User: How can a small protein hold on to a surface where greasy side chains lie among glycines and polar groups, so that it has to bury one kind of atom while satisfying the other? The target is a bacterial serine dehydratase beta chain, possibly just one domain of it, and the binder has 94 residues.

Target: MTSSPFSVSVFDLFKIGIGPSSSHTVGPMIAARQFACYLQASVGLAAVHGVAVELFGSLSATGVGHGTDRAVLLGLAGHEPDRINPEQIAPAIAQIRSSGTLALLGTHTVPFIEKEHLLFRRKSLPLHPNGMCFHAVNAQGEEIATREYYSVGGGFVIDATGERVLNLAAGADADAETAC

Starting binder: NDEDEPITKEEIKSPAGLFLYQLIMQGVSIKEFLEELDKVPEKKQKEVKKLFIKMANQFDEASIKLILKYLEKHNSKNAKELAKVLKERLKKLQ

Model: The starting binder combines nonpolar packing with a few polar links. Its helix 2 lies against target V10, V26 and F156, while helix 5 covers target H128, V152 and I158. All structures and binding changes here are computed, and none is confirmed by measurement. Each candidate is compared with the parent, meaning the best design so far.

User: Is predicted binding better after the binder mutation Q22W, or not?

Model: It's predicted to be far worse. Q22, in helix 2, only grazes target F6, and with tryptophan there the binder has no reliable placement. The large ring may be hard to accommodate.

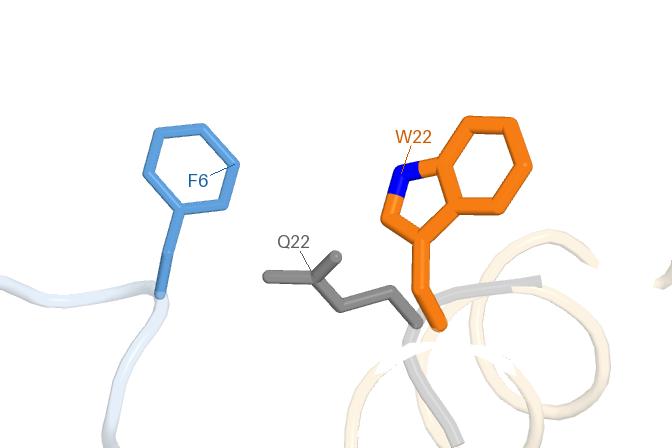
Q22W is overlaid on the parent's pose near target F6, with the old side chain gray, the new one orange and target residues blue. Here and below, any dashes link polar atoms that lie close in one sampled model; the text counts only contacts that most of the models share.

User: Do K9E, L18Q and K44E together leave binding unchanged?

Model: No, predicted binding goes up, and this candidate becomes the parent. In helix 1, K9 has no steady partner, whereas E9 rests against target F11. Binder position 18 trades a faint contact with target F6 for one with V10, and position 44 stays off the interface. The binder also shifts, so no single mutation can take the credit.

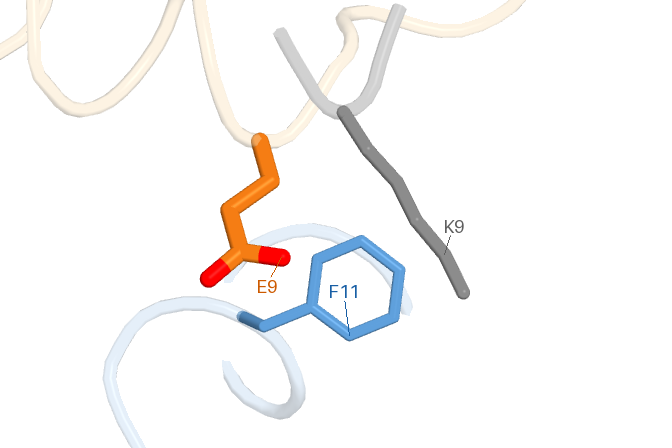
K9E is shown with target F11.

User: Estimate whether P6L improves, impairs, or maintains binding.

Model: It likely maintains predicted binding, so the parent stays. The loop residue P6 has no lasting contact, while leucine brushes target V10, F11 and F14. Binder M25 gains contact with target I30, but binder I12 loses target V10, and these changes may cancel.

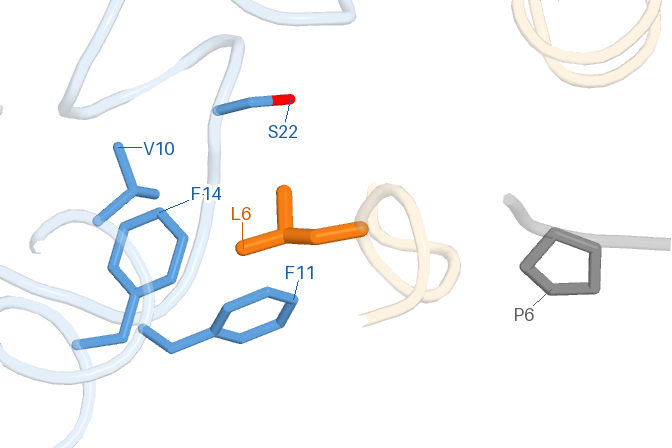
P6L is shown near target V10, F11, F14 and S22, with the parent overlaid on the new pose.

User: Tell me what L20I with G27A does to affinity for the target.

Model: It lowers predicted affinity sharply. In the parent, L20 of helix 2 skims target F156, and the backbone of loop residue G27 hydrogen bonds to target Q34. The candidate has no convincing bound arrangement. The turn may need glycine's flexibility, or the beta-branched isoleucine may disturb the helix.

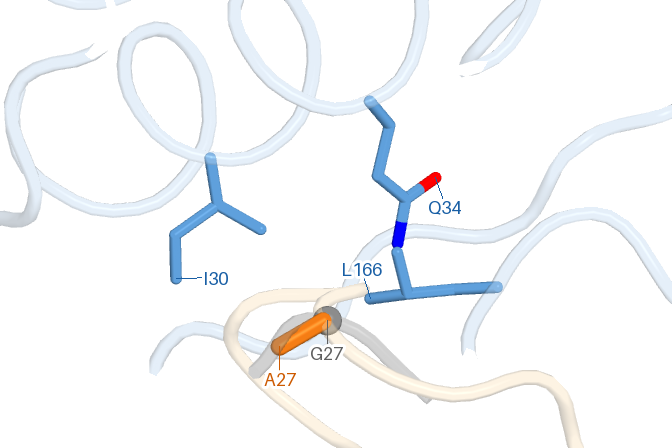
G27A is overlaid on the parent's pose near target I30, Q34 and L166.

User: Assuming a candidate with T8S, Q26L and K31R were built, would it beat the parent at binding?

Model: Probably not; it is predicted to fall far short. Binder T8, in a loop, and K31, in helix 3, have no steady target contact, and Q26 in helix 2 only just reaches target Q34. Such sparse contacts don't explain why the placement becomes uncertain.

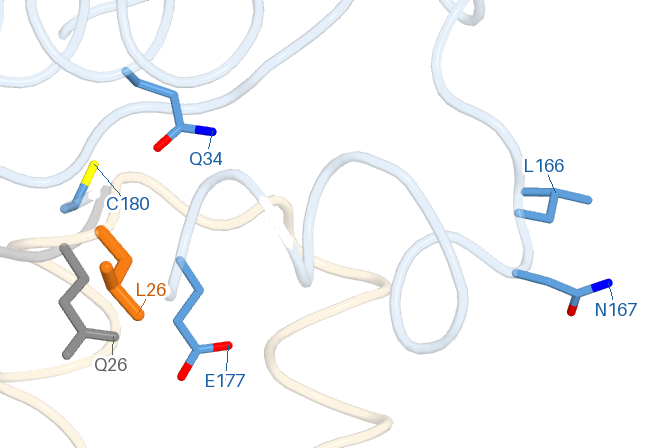
Q26L is shown with target Q34, L166 and N167.

User: Is binding better after Y70K, or not?

Model: No, it's modelled as much worse. Y70 in helix 5 lies against target I158, A160 and E163, and the lysine candidate has no dependable pose. Lysine could in principle pair with that glutamate, but it probably cannot replace the ring's broad packing surface.

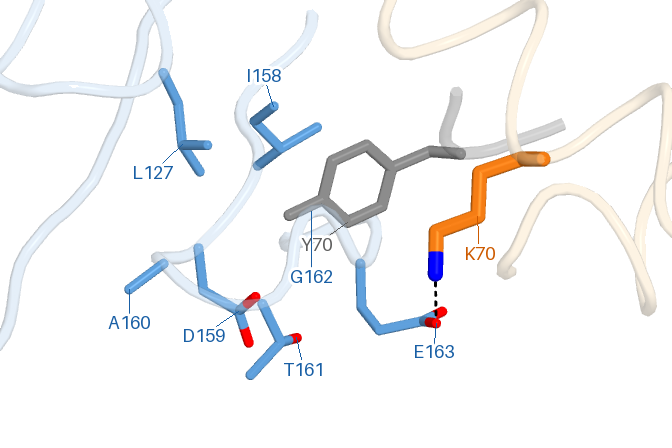
Y70K is shown with target I158, A160 and E163.

User: Do S14Q and I24E leave binding unchanged?

Model: No, predicted binding goes down steeply. The binder's loop residue S14 has no regular partner, but I24 in helix 2 covers target G155 and F156. No clear complex emerges for the candidate. Burying a charge against phenylalanine is a plausible cause, though the two mutations aren't separated.

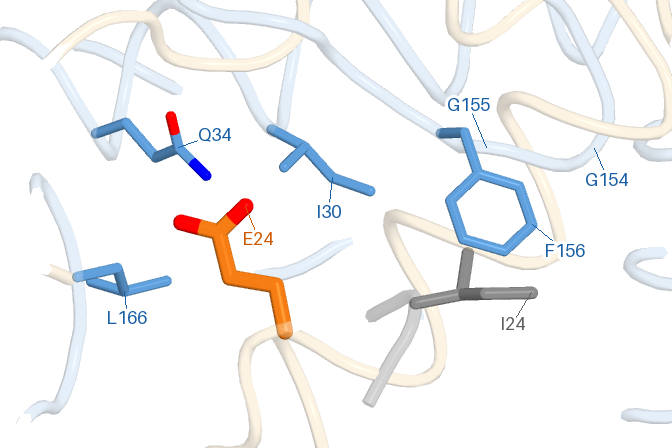
I24E is overlaid on the parent's pose near target G155 and F156.

User: Estimate whether L20I with F59S improves, impairs, or maintains binding.

Model: It is expected to impair binding severely. F59, in a binder loop, lies on target G153 and G154, whose lack of side chains lets a ring approach the backbone. Serine offers little such surface, and the candidate's pose is unresolved. However, L20I, beside target F156, also appears in an earlier losing candidate and may share the blame.

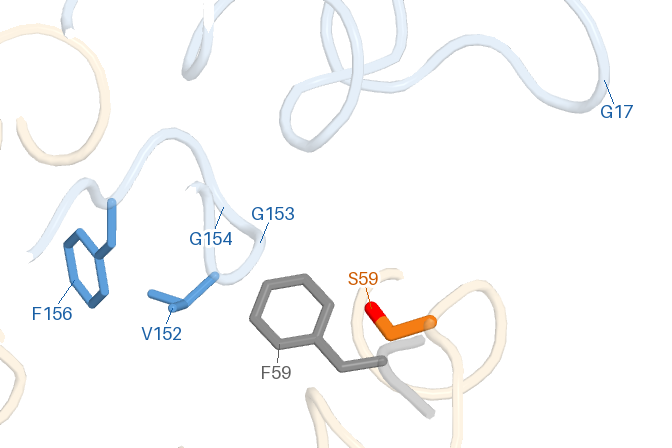
F59S is shown with target V152, G153, G154 and F156.

User: Tell me what D60E does to affinity.

Model: It raises predicted affinity greatly, making this the new parent. The loop residue D60 hardly reaches target H128, while E60 hydrogen bonds to it. Glutamate keeps the charge and adds a methylene, which probably supplies the reach. Binder A62 also gains contact with target H128, and binder M25 with target I30.

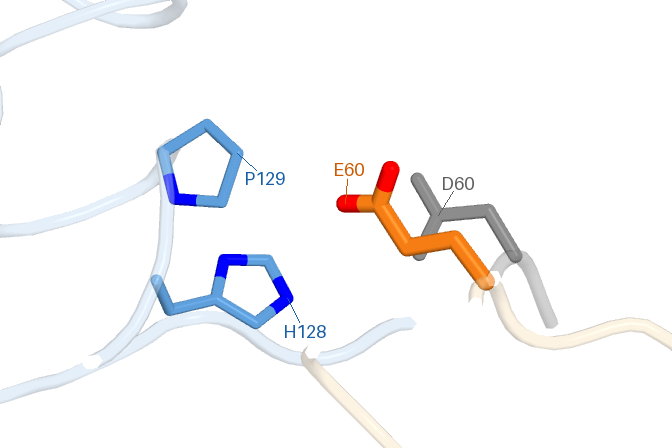
D60E is shown with target H128 and P129.

User: If the I67E candidate were built, would it beat the parent?

Model: Probably not; its computed binding is far weaker. I67 in helix 5 sits against target V152, and with glutamate the binder finds no trustworthy pose. A carboxylate there would presumably give up water and get no polar partner from the valine side chain.

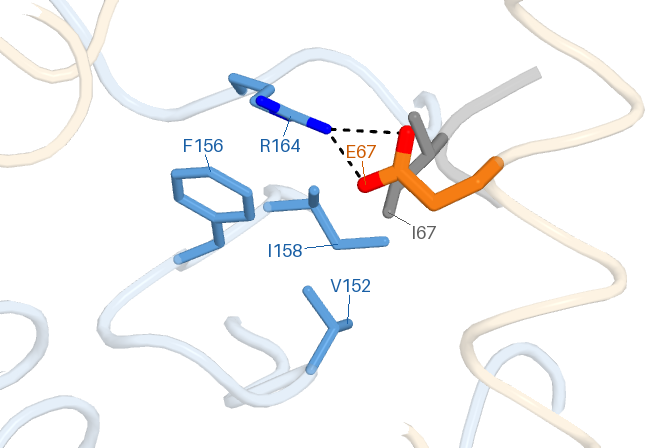
I67E is shown with target V152, F156, I158 and R164.

User: Is binding better after F59Y plus A62F, or not?

Model: It's far worse in the prediction. Binder F59 meets target G153 and G154, and A62 in helix 5 meets target H128. Both mutations add bulk where the chains already touch, so crowding may be why no definite pose remains. Either could be responsible.

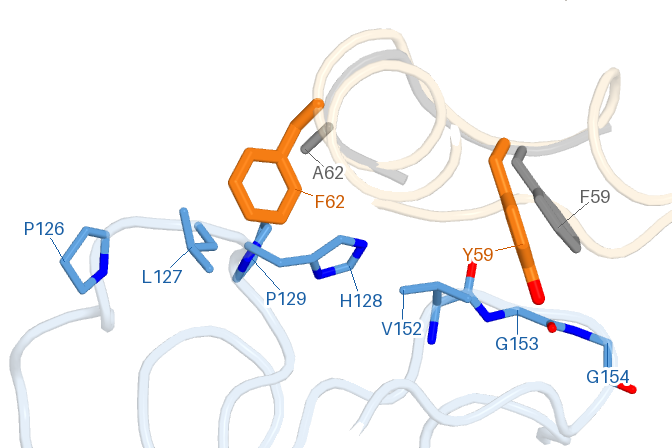
F59Y and A62F are overlaid on the parent's pose near target H128, G153 and G154.

User: Do E9H and Q18M leave binding unchanged?

Model: No, modelled binding drops a long way. In the parent, E9 lightly touches target S9, whereas H9 settles against target I16 and the binder moves. Binder position 18 has no steady contact before or after. The contacts alone don't account for the loss.

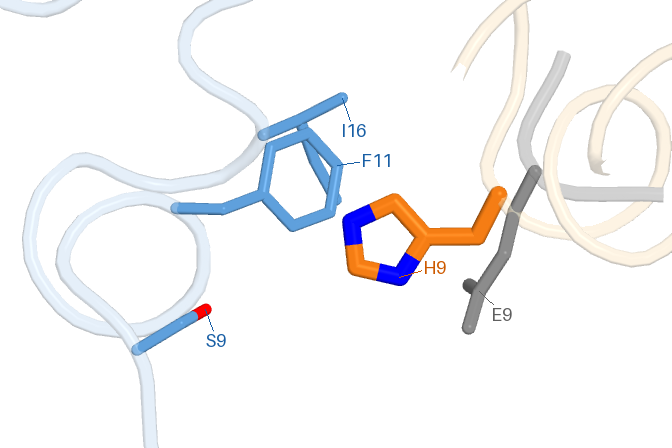
E9H is shown with target S9, F11 and I16.

User: Estimate whether Y21R, Q26M and H74L together improve, impair, or maintain binding.

Model: They likely impair it, by a wide predicted margin. In helix 2, Y21 leans on target V10 and Q26 makes a backbone hydrogen bond to target Q34, while the binder's loop residue H74 is off the interface. The candidate cannot be placed with confidence. Putting a charge beside valine may hurt, but that mutation isn't isolated.

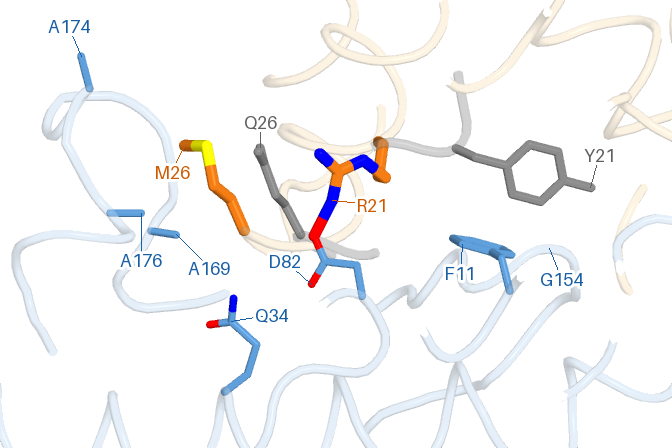
Y21R and Q26M are shown with target F11, Q34, D82 and G154.

User: Tell me what M25Y with E60L does to affinity.

Model: It lowers expected affinity a great deal. Y25 in helix 2 keeps methionine's contacts with target V26, P81 and D82 but loses I30. Binder L60 touches target P129 in place of the hydrogen bond to H128, and the pose shifts. Both the lost bond and the stiffer, bulkier ring could contribute.

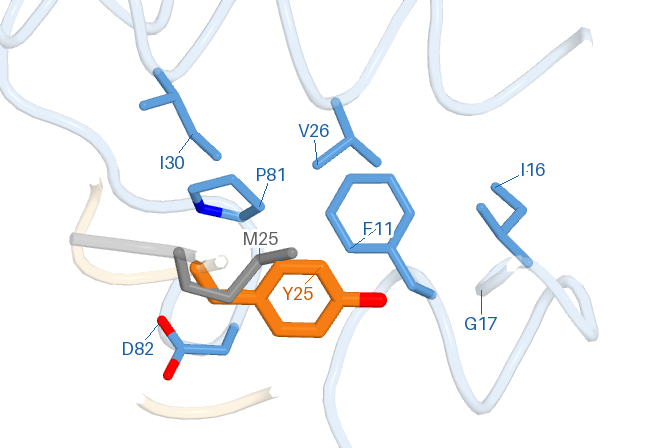
M25Y is shown with target V26, I30, P81 and D82.

User: Assuming a candidate with D4N and I12Y were built, would it beat the parent?

Model: Most likely, yes; predicted binding is better, and both mutations are kept. In helix 1, I12 touches target F11, while Y12 spreads across target S9, V10 and F11. Binder M55 also picks up target G154. Position 4, in a binder loop, has no steady contact either way, so the tyrosine is the likelier cause, though it isn't tested alone.

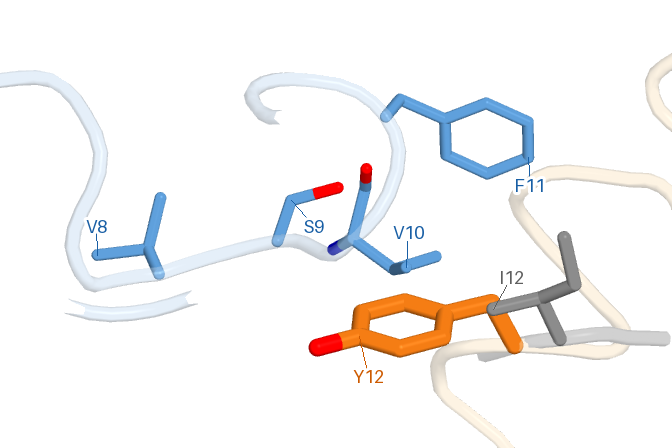
I12Y is shown with target V8, S9, V10 and F11.

User: Which design is best overall?

Model: The one carrying D4N, K9E, I12Y, L18Q, K44E and D60E, which is predicted to bind far better than the start and has a confidently modelled interface.

Final binder: NDENEPITEEEYKSPAGQFLYQLIMQGVSIKEFLEELDKVPEKEQKEVKKLFIKMANQFEEASIKLILKYLEKHNSKNAKELAKVLKERLKKLQ

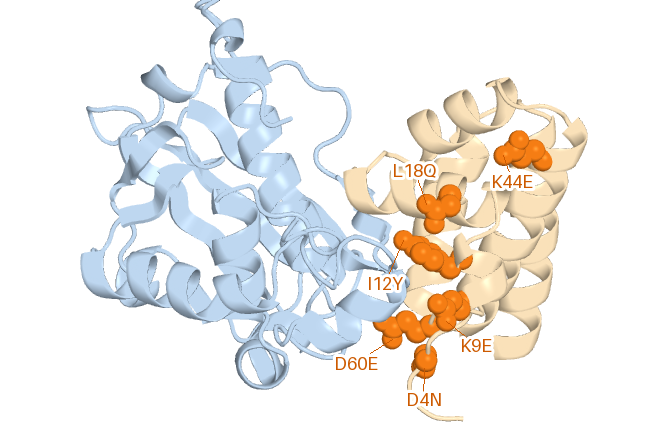
The final complex shows the target in pale blue and the binder in pale orange, with side chains that differ from the start as orange spheres.

User: What does this target want from a binder?

Model: The predictions favor a nonpolar cover over the target stretch from V152 to I158. Binder I24, F52 and M55 gather around target F156, the ring of binder F59 lies on target G153 and G154, binder I67 meets target V152, and binder L66 and Y70 meet target I158. A flexible methionine at binder position 25 suits the patch at target V26 and P81, and designs with E9 and Y12 fare well around target F11.

Polar links border this cover, from binder S63 to target H128 and the V152 backbone, and from the backbone of binder G27 to target Q34. Glutamate is strongly favored over aspartate at binder position 60, although its hydrogen bond to target H128 is not among the final model's contacts.

The predictions argue against glutamate at binder position 67, lysine at 70 and tryptophan at 22. With less certainty, because those mutations come in combinations, they also discourage a charge at 21 or 24, replacing G27 or F59, and extra bulk at 25 or 62.